# Nanobody variants against a Pseudomonas thioredoxin domain-containing protein

The target, a thioredoxin domain-containing protein from Pseudomonas: MGLINTVIDDADAYRRALQTPRTVFMLFVSPQCPACGAAKPLFSKVASRYRRQAALYVLDTSQTPRHPEVTGTPTLLILKNGRLLEKLKGFGPWETQEQTLKKTFERHTRGVPTKRARPR

The starting nanobody, numbered sequentially along its chain: QVKLEESGGGLVQAGGSLRLSCAASGRNFIDYSFGWFRQTPGKERELVAAIAARSGKTHYADSVKGRFTISRDNAKSTVYLQMNSLKPEDTAVYYCAARGPGLIDAYWGPGTQVTVSS

Computed backbone of the complex, before any changes:
């Protein structure tokens, strides 16, 4: 199941989303964001490959409690164990966005199993 | 800072060809990157092809590689999408889009309908 969560509507839900040991990817978008028209569908496409390795969110800033690290859209926050690992303000030029996103996901999910393997 | 107008859409038979044009008005055309996106009802907008500012480096969605070619004519401030070997699945509204050198803003044209009949 690779569902992308689209609702965080109170502070407790936000806190729970950030307390997971999995890497969390949160894309913030807004209705008055021309660049979001490209960023949102691309994120959803690329992120679906990582549904077992990560917690995935696409959040509308007009419907989501304010995040102090989000000052514009699109913004992708990558968090683990409550810490911000990386912040992307957009994904760069159209011609390289998919590669940028794929590399970003790989960087933050490398070696993350869907089930624990015995250590060697 | 840039206005975009698409043209060249219409009805075409499967296997046929169509060339879309995107006239860009405004300063510094060479500093903008451009993309062609398409959207069908009920689906999200998808990137079809992109062309970089200045270098002209291109990128294509897998579904159109080998059939579509994006190009730009800096002297005419125009971007093109040559669409060959058209399939009914290519039916969509096609949008031209531009991004300036800061990559902060995006500018979208109003779109042109392409309909591919079987």
């Amino acid at each position: 199941m690779g569902l992308i969560n689209t609702v965080i509507d109170d502070a407790d839900a936000y806190r729970r989303a950030l307390q997971t040991p999995r890497t969390v990817f949160m894309l913030f978008v807004s209705p008055q964001c021309p660049a979001c028209g490209a960023a949102k569908p691309l994120f959803s496409k690329v992120a679906s490959r990582y549904r077992r390795q990560a917690a995935l969110y696409v959040l509308d800033t007009s419907q989501t409690p304010r995040h102090p690290e989000v000052t514009g859209t699109p913004t992708l926050l990558i968090l683990k164990n409550g810490r911000l690992l990386e912040k992307l303000k957009g994904f760069g030029p159209w011609e390289t966005q998919e590669q940028t996103l794929k590399k970003t996901f790989e960087r933050h999910t490398r070696g993350v199993p869907t089930k624990r393997a015995r250590p060697r | 800072q840039v206005k975009l107008e698409e043209s060249g859409g219409g009805l075409v038979q499967a296997g046929g060809s169509l060339r879309l044009s995107c006239a860009a008005s405004g300063r510094n055309f060479i500093d903008y990157s451009f993309g062609w996106f398409r959207q069908t009802p009920g689906k999200e907008r998808e990137l079809v092809a992109a062309i970089a500012a200045r270098s002209g480096k291109t990128h294509y969605a897998d579904s159109v590689k080998g059939r579509f070619t994006i190009s730009r004519d800096n002297a005419k401030s125009t971007v093109y999408l040559q669409m060959n070997s058209l399939k009914p699945e290519d039916t969509a509204v096609y949008y031209c889009a531009a991004r300036g050198p800061g990559l902060i803003d995006a500018y979208w044209g109003p779109g042109t309908q392409v309909t591919v009949s079987s």

All structures and outcomes here are computed predictions, and none has been checked by experiment.

## A97Y

In the A97Y variant, the binder's predicted hold on the target was weaker. This CDR3 alanine had only grazed the target's W94, whereas tyrosine pressed against both W94 and A38. The ring may have displaced its neighbours, since the binder's R99 lost a hydrogen bond to the backbone of target G92. The starting design remained the current lead.

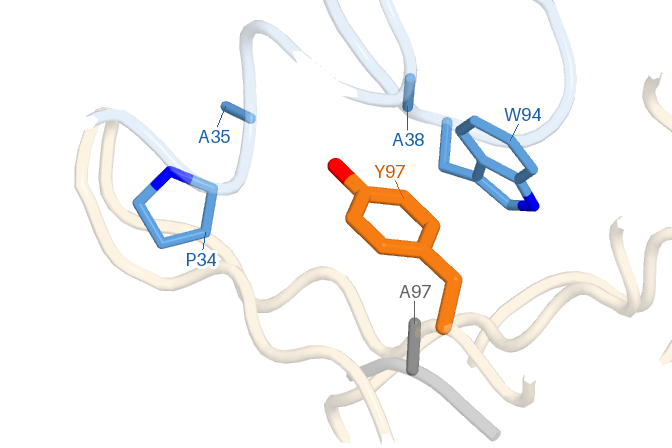
A97Y beside target P34, A35, A38 and W94, with the old side chain gray, the new one orange and target residues blue. Only one of the repeated predictions is pictured each time, with dashes for its possible hydrogen bonds; the text counts only contacts that most of the models share.

## I104V

With I104V in place, the binder was predicted to roughly match the current lead. Both side chains at this CDR3 position merely brushed the target's A35, so trimming a carbon probably removed little. Isoleucine stayed.

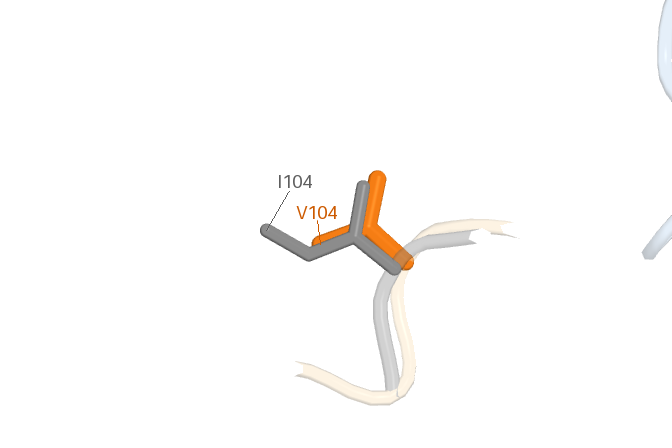
I104V, with no target residue near enough to draw.

## A50K/K57R

The binder with A50K/K57R underperformed the current lead in the prediction. In CDR2, A50 had rested against the target's W94 and E95, while K57 skimmed E95. Positive charges might seem suited to that glutamate, but the variant could not be placed reliably. Lysine may be too long for position 50, though either change could be responsible, and both were dropped.

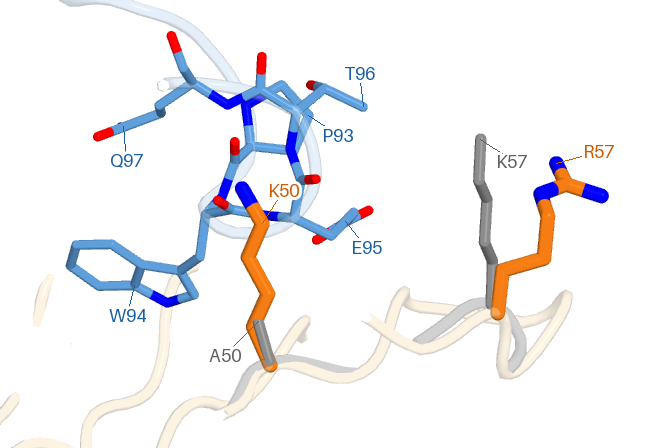
A50K/K57R laid onto the earlier design's pose, near target W94, E95 and T96.

## N28P

The N28P form was expected to grip the target about as tightly as the current lead. Neither residue at this CDR1 position made lasting contact with the target, which may be why proline was tolerated. It was not kept.

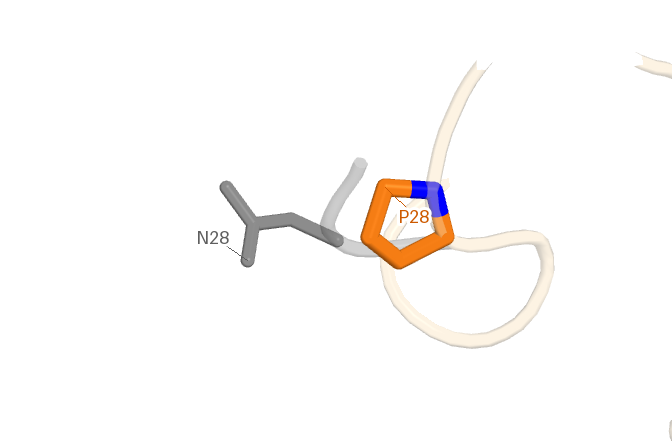
N28P, with no target residue within drawing range.

## L103M

When L103M was introduced, predicted affinity fell. The CDR3 leucine had lain against the target's G92 and P93, and with methionine the binding position became uncertain. A more flexible chain may settle less well on this loop. Leucine was retained.

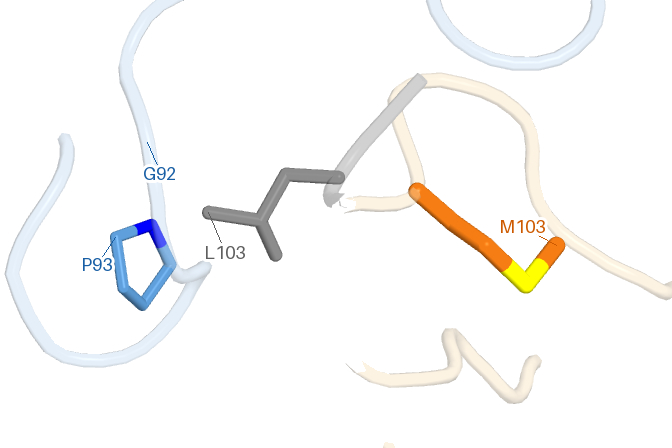
L103M near target G92 and P93.

## I51Y/L103Y

In the I51Y/L103Y variant, the modelled hold on the target was essentially unchanged. Position 51 in CDR2 gave up a faint touch on the target's E95, while Y103 covered G92 and P93 as leucine had. A flat ring can apparently fill that role too, but neither change was adopted.

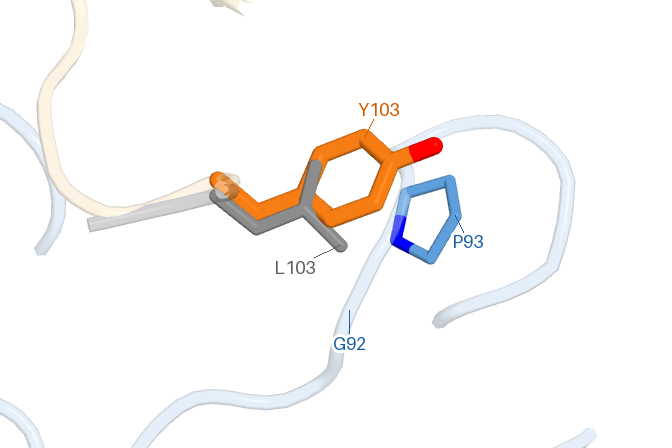
L103Y against target G92 and P93.

## S33R/A98F

With S33R/A98F in place, the binder was predicted to fall far behind the current lead. S33 in CDR1 and A98 in CDR3 had both sat at the edge of the target's W94, with S33 also near E95. No dependable arrangement emerged for the variant, perhaps because one or both large replacements crowded the tryptophan. The pair was discarded.

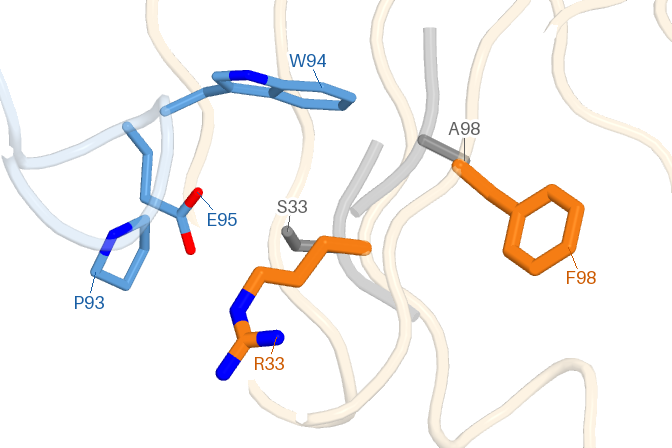
S33R/A98F near target P93, W94 and E95.

## R99N/A106I

The binder with R99N/A106I was expected to underperform the current lead. Both are CDR3 positions: R99 had hydrogen-bonded to the target's G92 backbone and leaned on W94, while A106 nestled against P34, A35 and W94. The variant's placement was unclear, so neither asparagine's shorter reach nor isoleucine's bulk could be singled out. Both were set aside.

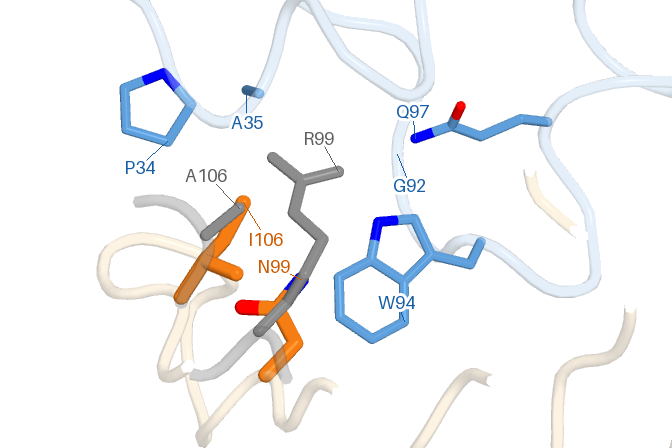
R99N/A106I near target P34, A35, G92 and W94.

## A50G

The A50G form gripped the target less tightly in the model. Glycine removed the methyl group that had met the target's W94 and E95, and left no trustworthy binding position. Lost packing or a looser backbone could explain this. Alanine stayed.

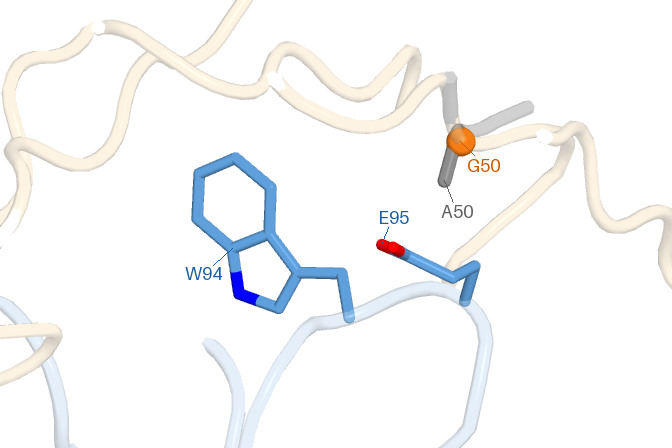
A50G beside target W94 and E95.

## R99Q

With the change R99Q, predicted affinity rose sharply. Glutamine preserved arginine's hydrogen bond to the target's G92 backbone and its contact with W94, then added a bond to the W94 backbone and contact with P93. An amide can both donate and accept hydrogen bonds, which likely suits this exposed stretch of backbone. This design became the current lead.

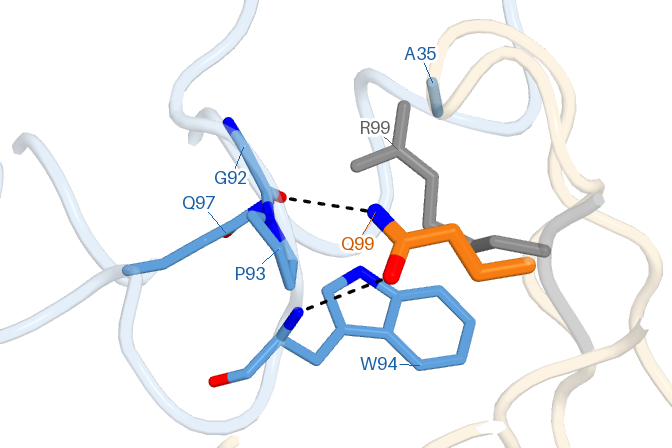
R99Q with target G92, P93 and W94.

## A52L/I104F

In the A52L/I104F variant, the predicted hold was much weaker. L52 in CDR2 pressed on the target's E95, and F104 reached T73, P74, K89 and G90. However, the binder's A50 came away from W94 and E95, and its L103 from P93. The added bulk may have bought peripheral contacts at the cost of central ones, and neither change was kept.

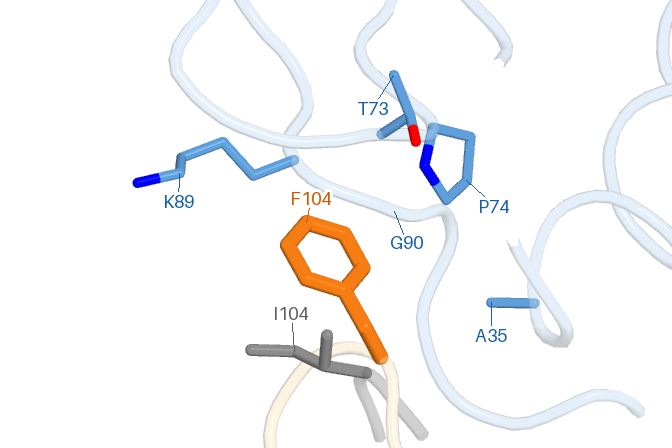
I104F among target A35, T73, P74, K89 and G90.

## S33N/A50R

With S33N/A50R in place, the binder was expected to trail the current lead badly. Both original residues had faced the target's W94 and E95, and the variant had no well-defined position on the target. As with the earlier lysine, a long side chain at 50 may not fit, although S33N could share the blame. Both were rejected.

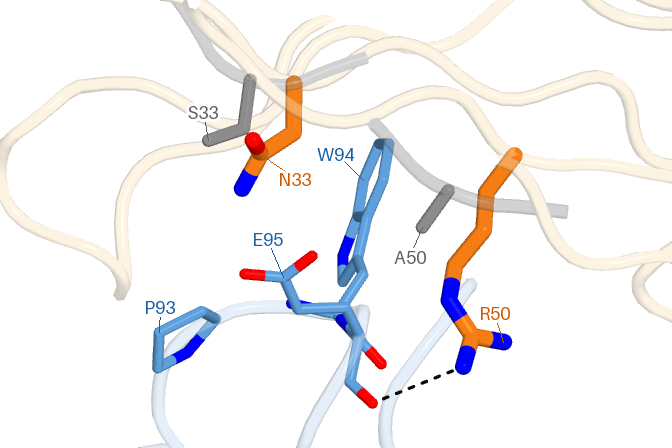
S33N/A50R near target P93, W94 and E95.

## A52G

The binder with A52G fell short of the current lead in the prediction. Alanine and glycine alike only skirted the target's E95. Elsewhere, the binder's K57 gained contact with E95 and T96, while its W108 lost A38. These shifts offer no clear explanation. Alanine was kept.

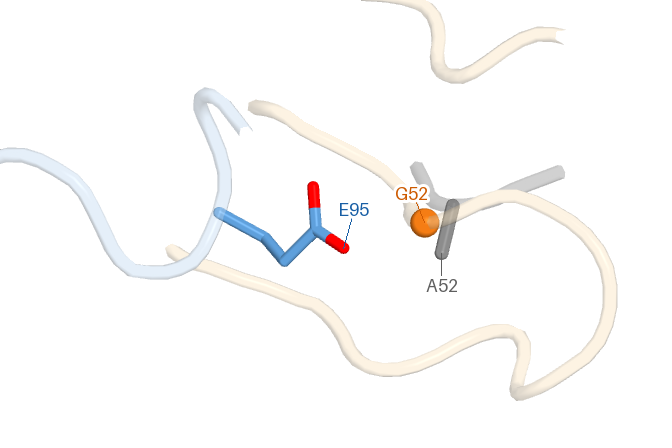
A52G beside target E95.

## H59Y/I104L

The H59Y/I104L form was predicted to grip the target more tightly. In CDR2, Y59 maintained histidine's contact with the target's E95 and added a hydrogen bond to E98. L104 lay against the target's K89, which isoleucine had not reached. Either change could have supplied the gain, and both entered the current lead.

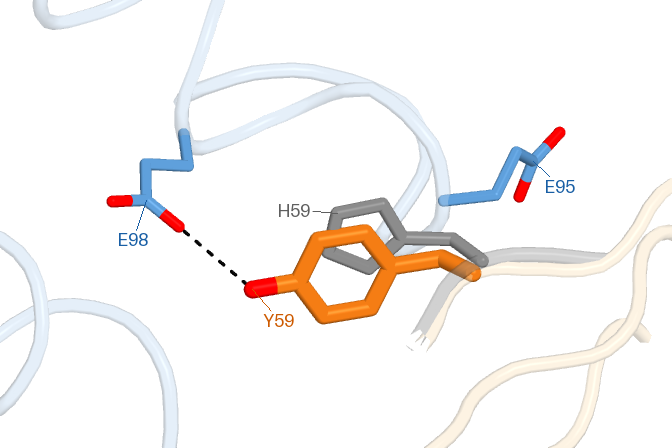
H59Y with target E95 and E98.

## Q99E

After the change Q99E, predicted affinity dropped steeply. Glutamate still touched the target's P93 and hydrogen-bonded to W94, but it lost the bond to the G92 backbone and put a negative charge near E95. Charged glutamate cannot donate a hydrogen bond, so that loss and the repulsion probably both mattered. Glutamine stayed.

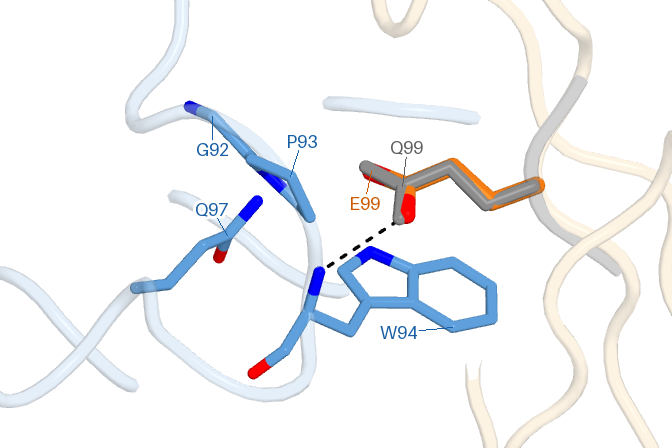
Q99E near target G92, P93, W94 and Q97.

## Y59F

In the Y59F variant, the modelled hold was about the same. Phenylalanine still rested on the target's E95 but lacked the hydroxyl that bonded to E98, suggesting that this bond contributed little. The current lead kept tyrosine.

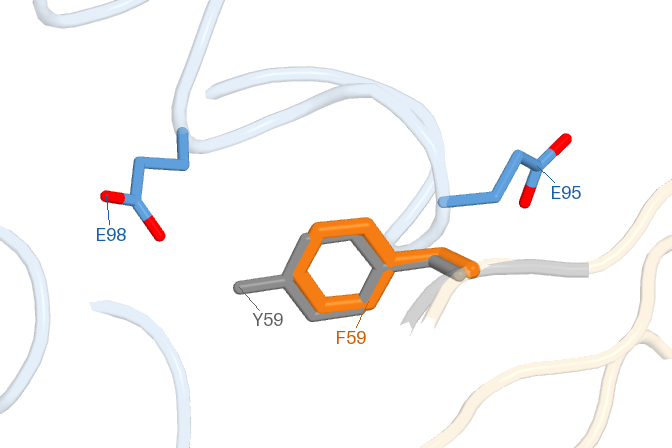
Y59F with target E95 and E98.

## A106V

With A106V in place, the binder was predicted to outperform the current lead. Valine met the same target residues as alanine, P34, A35 and W94, and probably filled that nonpolar space more fully. The binder's L104 also gained contact with P74, while its A50 lost E95. Valine was carried forward.

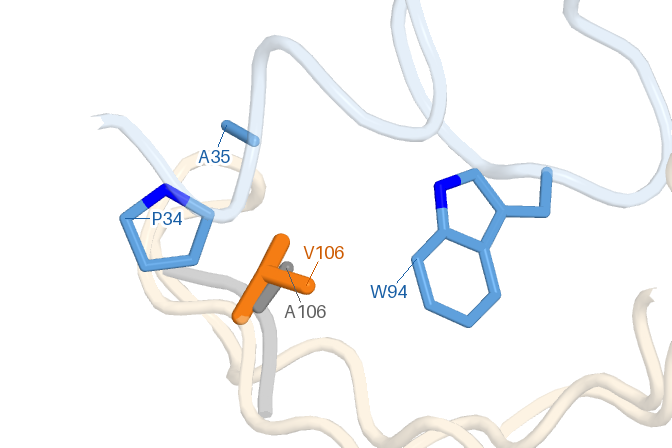
A106V against target P34, A35 and W94.

## What this target wants from a binder

The best design combined H59Y/R99Q/I104L/A106V and was predicted to bind far better than the start, with a confidently modelled interface.

Its sequence: QVKLEESGGGLVQAGGSLRLSCAASGRNFIDYSFGWFRQTPGKERELVAAIAARSGKTYYADSVKGRFTISRDNAKSTVYLQMNSLKPEDTAVYYCAAQGPGLLDVYWGPGTQVTVSS

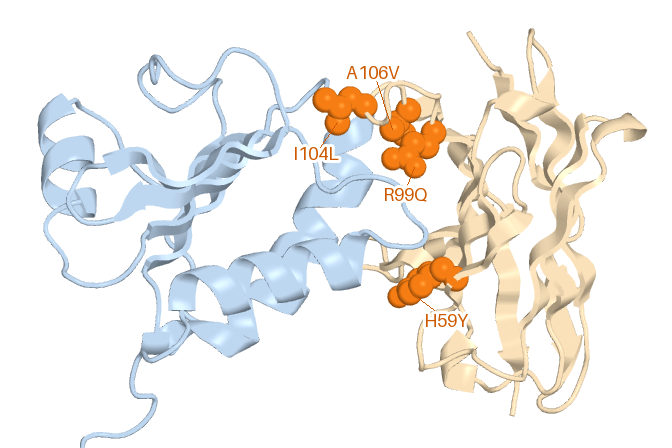
The final complex, with the target pale blue, the binder pale orange and side chains that differ from the start as orange spheres.

The modelled interface centres on the target's W94, surrounded by the binder's F37, L47, A50, A97, Q99 and V106. Alongside it, the binder's framework W108 hydrogen-bonds to the P34 backbone and lies against G37 and A38.

The predictions favor glutamine at binder position 99, bonding to the target's loop backbone, and valine at 106 for a snug nonpolar fit. They favor alanine at 50, 52 and 97. Position 103 accepts leucine and apparently tyrosine over the target's G92 and P93. An aromatic ring at 59 and leucine at 104 also suit the site, though their benefit was seen only together.

The predictions argue against a negative charge at 99, methionine at 103, glycine at 50 or 52, and large replacements for the small residues around the target's W94. Extra contacts are a poor guide when they come at the expense of those on the target's G92–E95 loop.